# Comparing antibody variants against a Devosia DUF6894 protein

The target is a DUF6894 domain-containing protein from Devosia, and the sequence used here may be a single domain of it.

Target sequence: MRYYFDIFDGTGWARDDIGVECASDQQARYQAVLALTELARDLLPPDGSTKELNIRVRLHEELAFSVRLSFDTSAGPALVDPSVMR

The site combines a helix face and neighbouring strands, which offer nonpolar side chains, with loops rich in aspartate. The binder is an antibody Fv, made of a heavy (VH) and a light (VL) variable domain.

Starting design: VH: QVQLQQSGPRLVRPSQTLSLTCAISGDSIGKLFGLSSWIRQSPSRGLEWLGRTIYRFQFVDDYAVSVKSRITVNPDTSRNQFTLQLNSVTPEDTALYYCARVVRPYRLRSLALDYWGQGTLVTVSS VL: QSALTQPASVSGSPGQSITISCTGTSSDVENGKYVSWYQQHPDKAPKVLLYEVSKRPSGVSSRFSGSKSGNTASLTISGLQAEDQADYHCSSGLKKARLVFGGGTKLTVL

Structure prediction before any mutation:
């Protein structure tokens, strides 16, 4: 089945008009999670800004599911033991 | 720092196959959404888009109508490179050939070609 | 003929602002929404200046700006400098990640 992966990069949506063949909804979900991880690696700001990334997966023009990552890189004062920080 | 290094023969006889390689360092060609493109440049045609390959769990190709019947692009993940083949060349295929790669592939239609190879001038003549 | 039309040449004097147009002739260009601009010096590969009409990659001078009106995108170079003498190309991203280039514009700095 052909799934379409629309991507929100924190500033706007990019519609997928190419698509990917996946054997099942579960495989499509796994691929969306992998894609989100790669996007996070590329798009997260180093300055501690908050970021929200989203992938909406469509099948036959209908939303099948979405995967969202909310990330906050700002650290509050004294919230973490310095010996644990990496 | 992403770099594209091109290689291939500079002189090809009419009716033969033009074969050019684009080796990529600093980025994986199997990176999800990764998008590479082939472009050529000549005085008569300017910049001409030839095709693109995108990785979406598999390599997905599309080509310009003008070359679609004669062109293929083959990925080699072990060498992290693409090889372009253009069959049945004529003197009109004489051009400076480029490969290029997009830094923001997730924005499919944006298609800013951020990284370019150095170019390979290919002459097609007897 | 390219689906994107640019003037063949433009010229300006140091310190002036100049504008290069890029006009779509196909419905596939979607009102110039996905226009990018490239600078190309002799014997060099093109270098991206702008994407999505007006967005500037890191390291590109703010003297380069972009806009659109209808099917026409525009590149504006302010504070013109001798090093700006080059060829300028527009491109448009199309459906299914296809791409088209304009014919190019030669900028001469007088």
């Amino acid at each position: 089945m052909r799934y379409y992966f629309d991507i929100f990069d924190g500033t706007g949506w990019a519609r997928d008009d190419i698509g990917v063949e996946c054997a099942s909804d579960q495989q499509a979900r796994y691929q969306a999670v992998l894609a989100l991880t790669e996007l996070a690696r590329d798009l997260l700001p180093p300055d501690g800004s908050t970021k929200e990334l989203n992938i909406r997966v469509r099948l036959h023009e209908e939303l099948a599911f979405s995967v969202r990552l909310s990330f906050d890189t700002s650290a509050g004062p004294a919230l973490v033991d310095p010996s644990v920080m990496r | 720092q992403v770099q594209l290094q091109q290689s291939g023969p500079r002189l090809v006889r009419p009716s033969q196959t033009l074969s050019l390689t684009c080796a990529i360092s600093g980025d994986s060609i199997g990176k999800l959404f990764g998008l590479s493109s082939w472009i050529r440049q000549s005085p008569s045609r300017g910049l001409e888009w030839l095709g693109r390959t995108i990785y979406r769990f598999q390599f997905v190709d599309d080509y310009a109508v003008s070359v679609k019947s004669r062109i293929t692009v083959n990925p080699d993940t072990s060498r992290n490179q693409f090889t372009l083949q253009l069959n049945s060349v004529t003197p009109e295929d004489t051009a400076l050939y480029y490969c290029a790669r997009v830094v923001r592939p997730y924005r499919l239609r944006s298609l800013a070609l951020d990284y370019w190879g150095q170019g390979t001038l290919v002459t097609v003549s007897s | 003929q390219s689906a994107l039309t640019q003037p063949a040449s433009v010229s300006g004097s140091p310190g002036q602002s100049i504008t290069i147009s890029c006009t779509g002739t196909s419905s596939d260009v979607e009102n110039g929404k996905y226009v990018s601009w490239y600078q190309q010096h002799p014997d060099k590969a093109p270098k991206v200046l702008l994407y999505e009409v007006s967005k500037r990659p890191s390291g590109v001078s703010s003297r380069f700006s972009g806009s659109k009106s209808g099917n026409t995108a525009s590149l504006t170079i302010s504070g013109l400098q001798a090093e700006d003498q080059a060829d300028y190309h527009c491109s448009s991203g199309l459906k299914k990640a296809r791409l088209v280039f304009g014919g190019g514009t030669k900028l001469t700095v007088l």

All the structures and binding results that follow are computed, and none is measured. Numbering runs sequentially along each chain, without an antibody numbering scheme. Each candidate is built on the running best, initially the starting design, and compared with it.

## The helix face and the strands

Candidate 1 combines VH F33M with VL K95F. VH F33, in CDR-H1, rests against target I7 and A35, while VL K95, in CDR-L3, only grazes target D17. How does the pair fare?

Prediction: It ranks lower and is set aside. Its placement on the target is too uncertain to assign contacts. Flexible methionine may fill the nonpolar patch less well than a ring, though the VL replacement could also contribute.

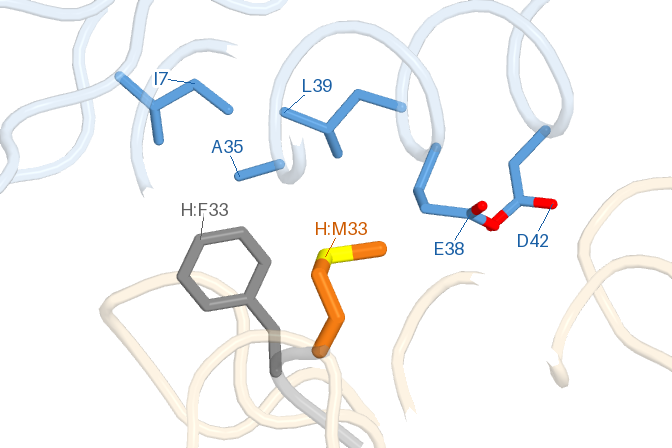
VH F33M with target I7, A35, E38, L39 and D42, showing the old side chain in gray, the new one in orange and target residues in blue. These views use one predicted model apiece and draw its polar contacts as dashes; the text counts only contacts that most of the models share.

Candidate 2 makes two CDR-H2 replacements, VH R52W and F57Q. VH R52 brushes target I18, and VH F57 lies against target V20 and Q31. What follows from adding one ring and removing another?

Prediction: Predicted affinity falls, so the starting design stays. No reliable arrangement of the complex emerges. Polar glutamine may cover target V20 poorly, or tryptophan may crowd its surroundings.

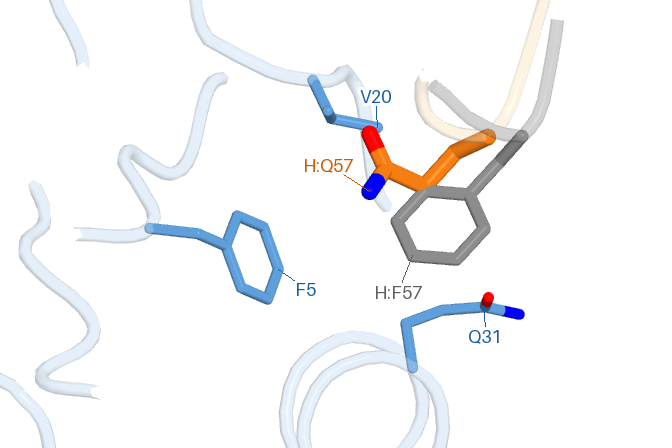
VH F57Q, overlaid on the earlier design's pose, with target F5, V20 and Q31.

## Polar side chains of CDR-H3 and CDR-H2

Candidate 3 carries VH R109G in CDR-H3, removing an arginine that forms a salt bridge with target D17. How much does that matter?

Prediction: Predicted binding is essentially unchanged, and the arginine is kept. The new contacts are uncertain, but the ranking suggests that this bridge adds little, perhaps because water competes for both charges.

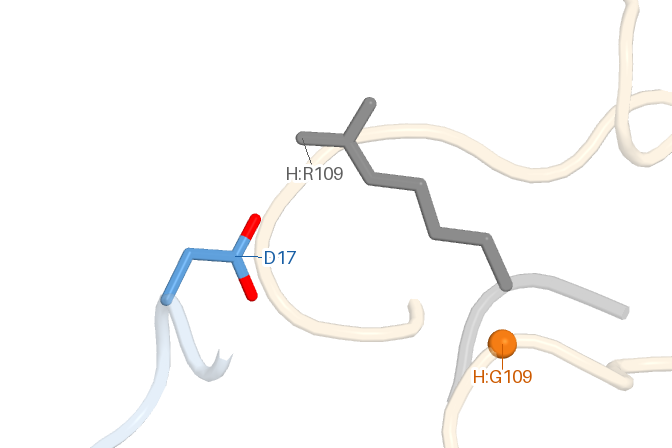
VH R109G beside target D17.

Candidate 4 introduces VH Q58E in CDR-H2, where the glutamine has no lasting contact with the target. What does a negative charge do here?

Prediction: It is predicted to boost binding, and this candidate becomes the running best. The glutamate makes no lasting contact either, so the contacts do not explain the gain.

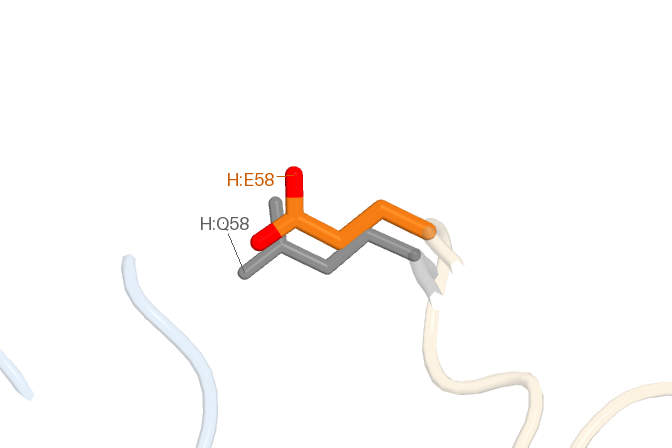
VH Q58E, with no target residue near enough to be drawn.

Candidate 5 carries VH R104Y in CDR-H3. The arginine leans against target D42. How does tyrosine compare?

Prediction: The two rank about level, and the replacement is not adopted. Tyrosine has no consistent partner on the target, which suggests that the arginine's contact is dispensable.

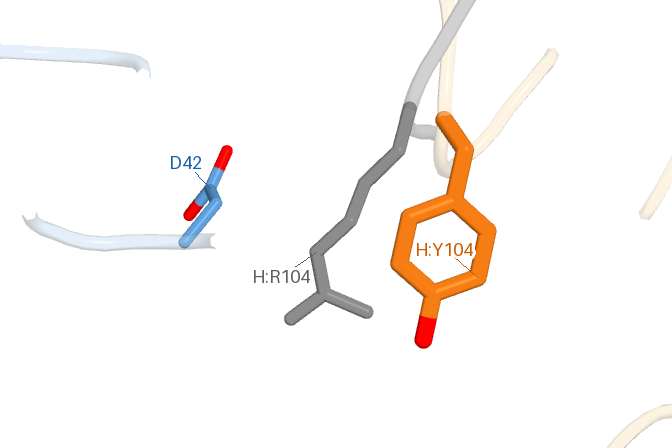
VH R104Y near target D42.

## Across the helix, strands and acidic loops

Candidate 6 pairs VH F33E with F57Y. The first ring meets target I7 and A35, and the second meets target V20 and Q31. How does the site respond to more polar side chains?

Prediction: Predicted affinity falls sharply, and both phenylalanines stay. The bound geometry is unresolved. Burying a glutamate against nonpolar residues is a likely cost, although its effect cannot be separated from that of the tyrosine hydroxyl.

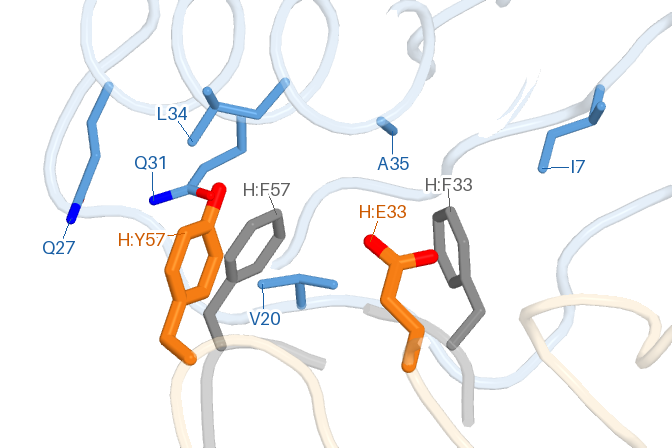
VH F33E and F57Y, overlaid on the earlier design's pose, with target I7, V20, Q27, Q31, L34 and A35.

Candidate 7 places two serines in CDR-H2, VH I54S and R56S. VH I54 skims target I18, while VH R56 forms a salt bridge with target D16 and lies along target I18 and V20. What does shortening both do?

Prediction: Predicted binding is reduced, and neither serine is kept. No dependable contacts can be read. Serine has neither the charge nor the reach of arginine, a plausible cause, though losing the isoleucine may matter too.

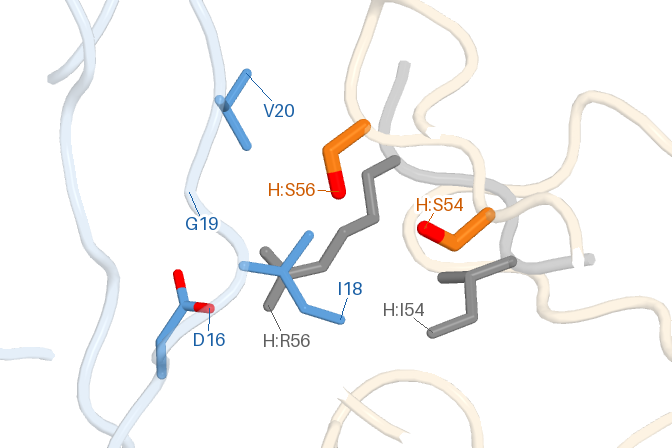
VH I54S and R56S with target D16, I18, G19 and V20.

Candidate 8 carries VH R107F in CDR-H3. The arginine makes a salt bridge with target D9 and a hydrogen bond to target T11. Where does a nonpolar ring leave the design?

Prediction: It ranks about the same, so the running best stands. Phenylalanine settles against target D9 without either polar bond. Elsewhere, VH R56 loses contact with target V20, and VL K96 with target I18. The ring's surface contact may offset these losses.

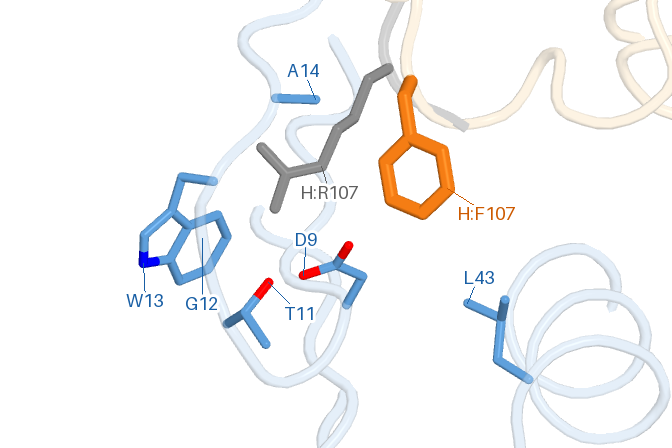
VH R107F with target D9, T11, G12, W13, A14 and L43.

Candidate 9 combines VH L32F and R56K. VH L32, in CDR-H1, sits against target A35 and E38, and VH R56 still pairs with target D16 alongside target I18 and V20. Each replacement keeps its broad chemical class, so what happens?

Prediction: The candidate ranks far lower and is dropped, with no clear placement on the target. Phenylalanine may be too bulky against the helix, and lysine lacks the flat, multiply hydrogen-bonding tip of arginine. Either or both could be responsible.

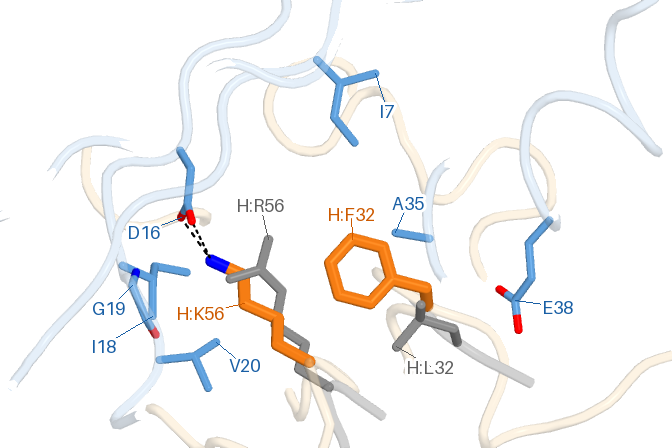
VH L32F and R56K with target I7, D16, I18, G19, V20, A35 and E38.

Candidate 10 carries VH K31R and R104D. VH K31, in CDR-H1, forms a salt bridge with target D42 but lies near the like charge of target R41. VH R104 also touches target D42. How does this rearrangement of charges fare?

Prediction: It is predicted to diminish binding and is not retained. The new contacts are unclear. Aspartate may repel target D42, or the larger arginine may approach target R41 too closely.

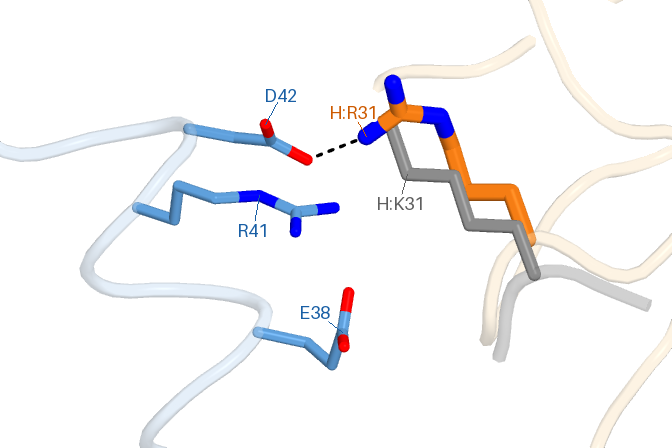
VH K31R with target E38, R41 and D42.

## Around target I18

Candidate 11 joins VH S36W in CDR-H1 with VH I54L. The serine has no persistent target contact, and the isoleucine only just reaches target I18. What is their combined effect?

Prediction: Predicted affinity rises, and both replacements join VH Q58E in the running best. Tryptophan makes no persistent target contact, and leucine still only grazes target I18. VH F33 gains contact with target L39, while VL K96 loses target I18. A shift in the binder's loops may be responsible, but neither replacement can be credited alone.

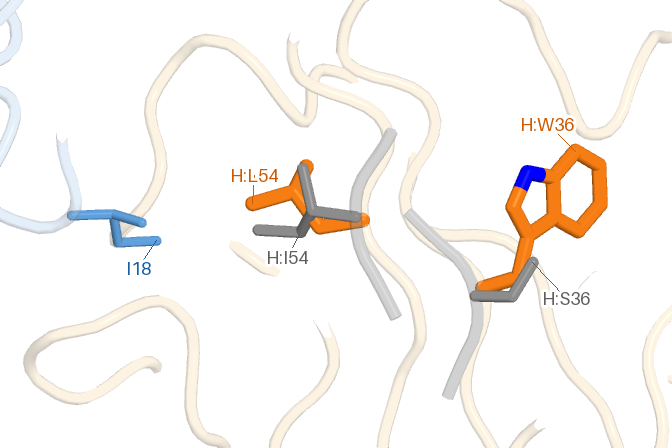
VH S36W and I54L with target I18.

Candidate 12 makes the single replacement VH L54W, where leucine lightly touches target I18. What does a larger side chain bring?

Prediction: Predicted binding is greatly reduced, so leucine stays. The complex cannot be modelled with confidence. The likeliest inference is that this position lacks room for an indole ring.

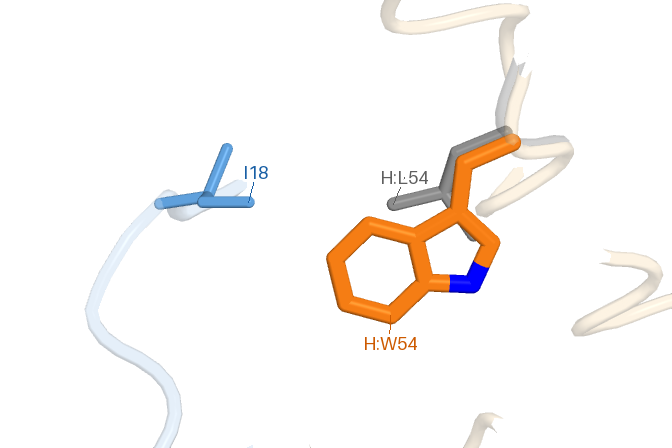
VH L54W beside target I18.

Candidate 13 combines VH L54T and R104K. The leucine skims target I18, and in the running best VH R104 now forms a salt bridge with target D9. How do threonine and lysine compare?

Prediction: The candidate ranks higher and becomes the running best. Threonine keeps the light touch on target I18, and lysine has no stable target partner. VH R56 gains contact with target I18 and a hydrogen bond to the backbone of target G19, while VH F57 reaches target L34. The smaller threonine may let CDR-H2 settle closer, although lysine could share the credit.

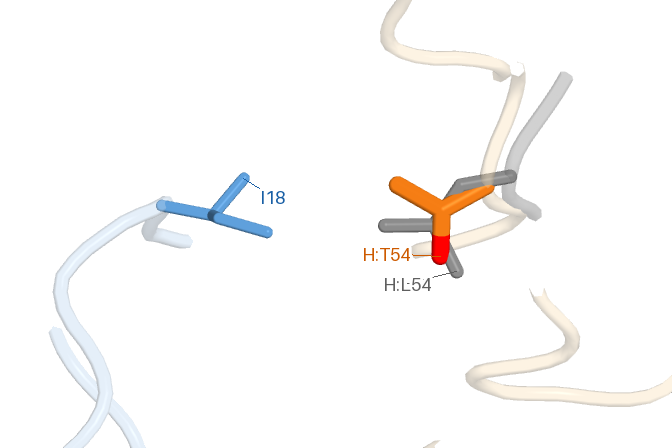
VH L54T beside target I18.

## The target's aspartates and their neighbours

Candidate 14 carries VH K31Y and R56K. VH K31 forms a salt bridge with target D42. VH R56 forms another with target D16, lies against target I18 and hydrogen-bonds to the backbone of target G19. What is the result?

Prediction: Predicted affinity falls steeply, and the running best is retained. No trustworthy geometry emerges. Tyrosine cannot make the salt bridge, and lysine may not reproduce the arginine's interactions. Both candidates containing VH R56K rank far lower, which casts suspicion on it without isolating it.

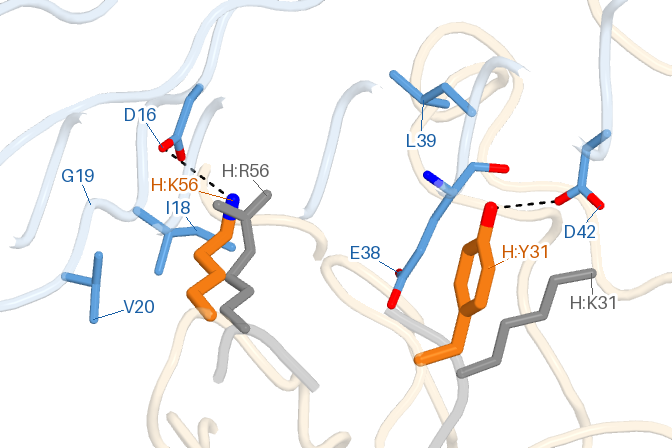
VH K31Y and R56K with target D16, I18, G19, V20, E38, L39 and D42.

Candidate 15 pairs VH Y106A with R107F in CDR-H3. The tyrosine nestles against target D9, L39 and L43, and the arginine bonds to target D9 and T11. What happens when the aromatic ring moves along by one position?

Prediction: The candidate ranks far lower and is not kept. Alanine only brushes target I7 and L39, while phenylalanine lies against target I7, A14 and L39. Since VH R107F alone is roughly neutral in an earlier design, losing the tyrosine is probably the main cost.

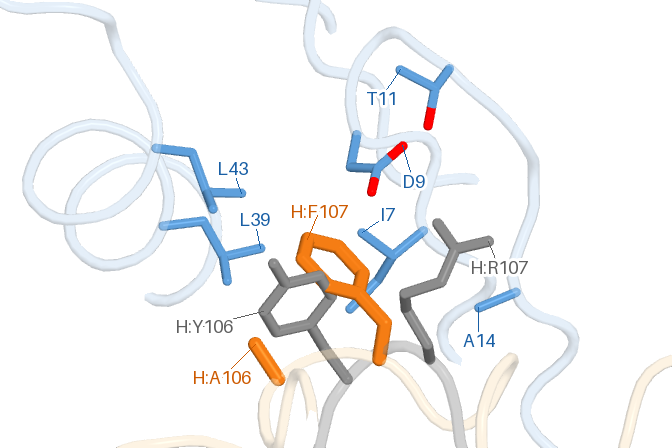
VH Y106A and R107F with target I7, D9, T11, A14, L39 and L43.

## The whole interface

Candidate 13 is the overall best, differing from the start by VH S36W, I54T, Q58E and R104K. It ranks far higher than the starting design, and its interface is predicted with moderate confidence.

Final design: VH: QVQLQQSGPRLVRPSQTLSLTCAISGDSIGKLFGLWSWIRQSPSRGLEWLGRTTYRFEFVDDYAVSVKSRITVNPDTSRNQFTLQLNSVTPEDTALYYCARVVKPYRLRSLALDYWGQGTLVTVSS VL: QSALTQPASVSGSPGQSITISCTGTSSDVENGKYVSWYQQHPDKAPKVLLYEVSKRPSGVSSRFSGSKSGNTASLTISGLQAEDQADYHCSSGLKKARLVFGGGTKLTVL

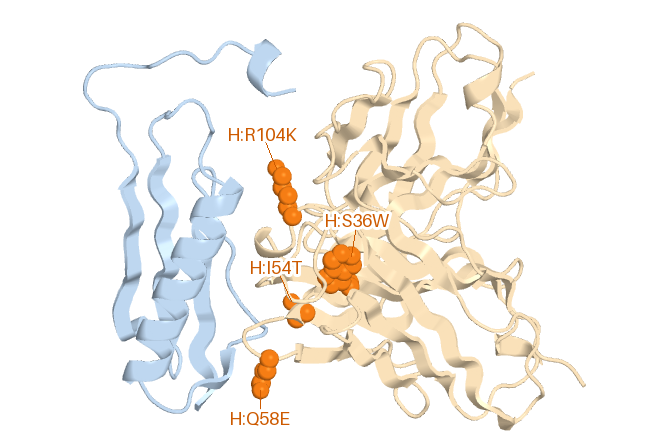
The final complex, with the target in pale blue, the binder in pale orange and side chains that differ from the start as orange spheres.

The predictions favor nonpolar coverage of the target's helix and strands: leucine at VH 32, phenylalanine at VH 33 and 57, and tyrosine at VH 106. Beside these, they favor arginine at VH 56 for target D16, I18 and G19, and lysine at VH 31 for target D42. These preferences rest on paired replacements, so each is tentative. The salt bridges from VH R107 and R109 appear individually dispensable.

At the margins, the predictions favor glutamate at VH 58 and a compact residue at VH 54, accompanied by tryptophan at VH 36 and lysine at VH 104. They argue against tryptophan at VH 54 and, less directly, against a charge at VH 33, extra bulk at VH 32, an acid at VH 104, replacing VH R56, or removing the aromatic rings that cover the target's nonpolar face.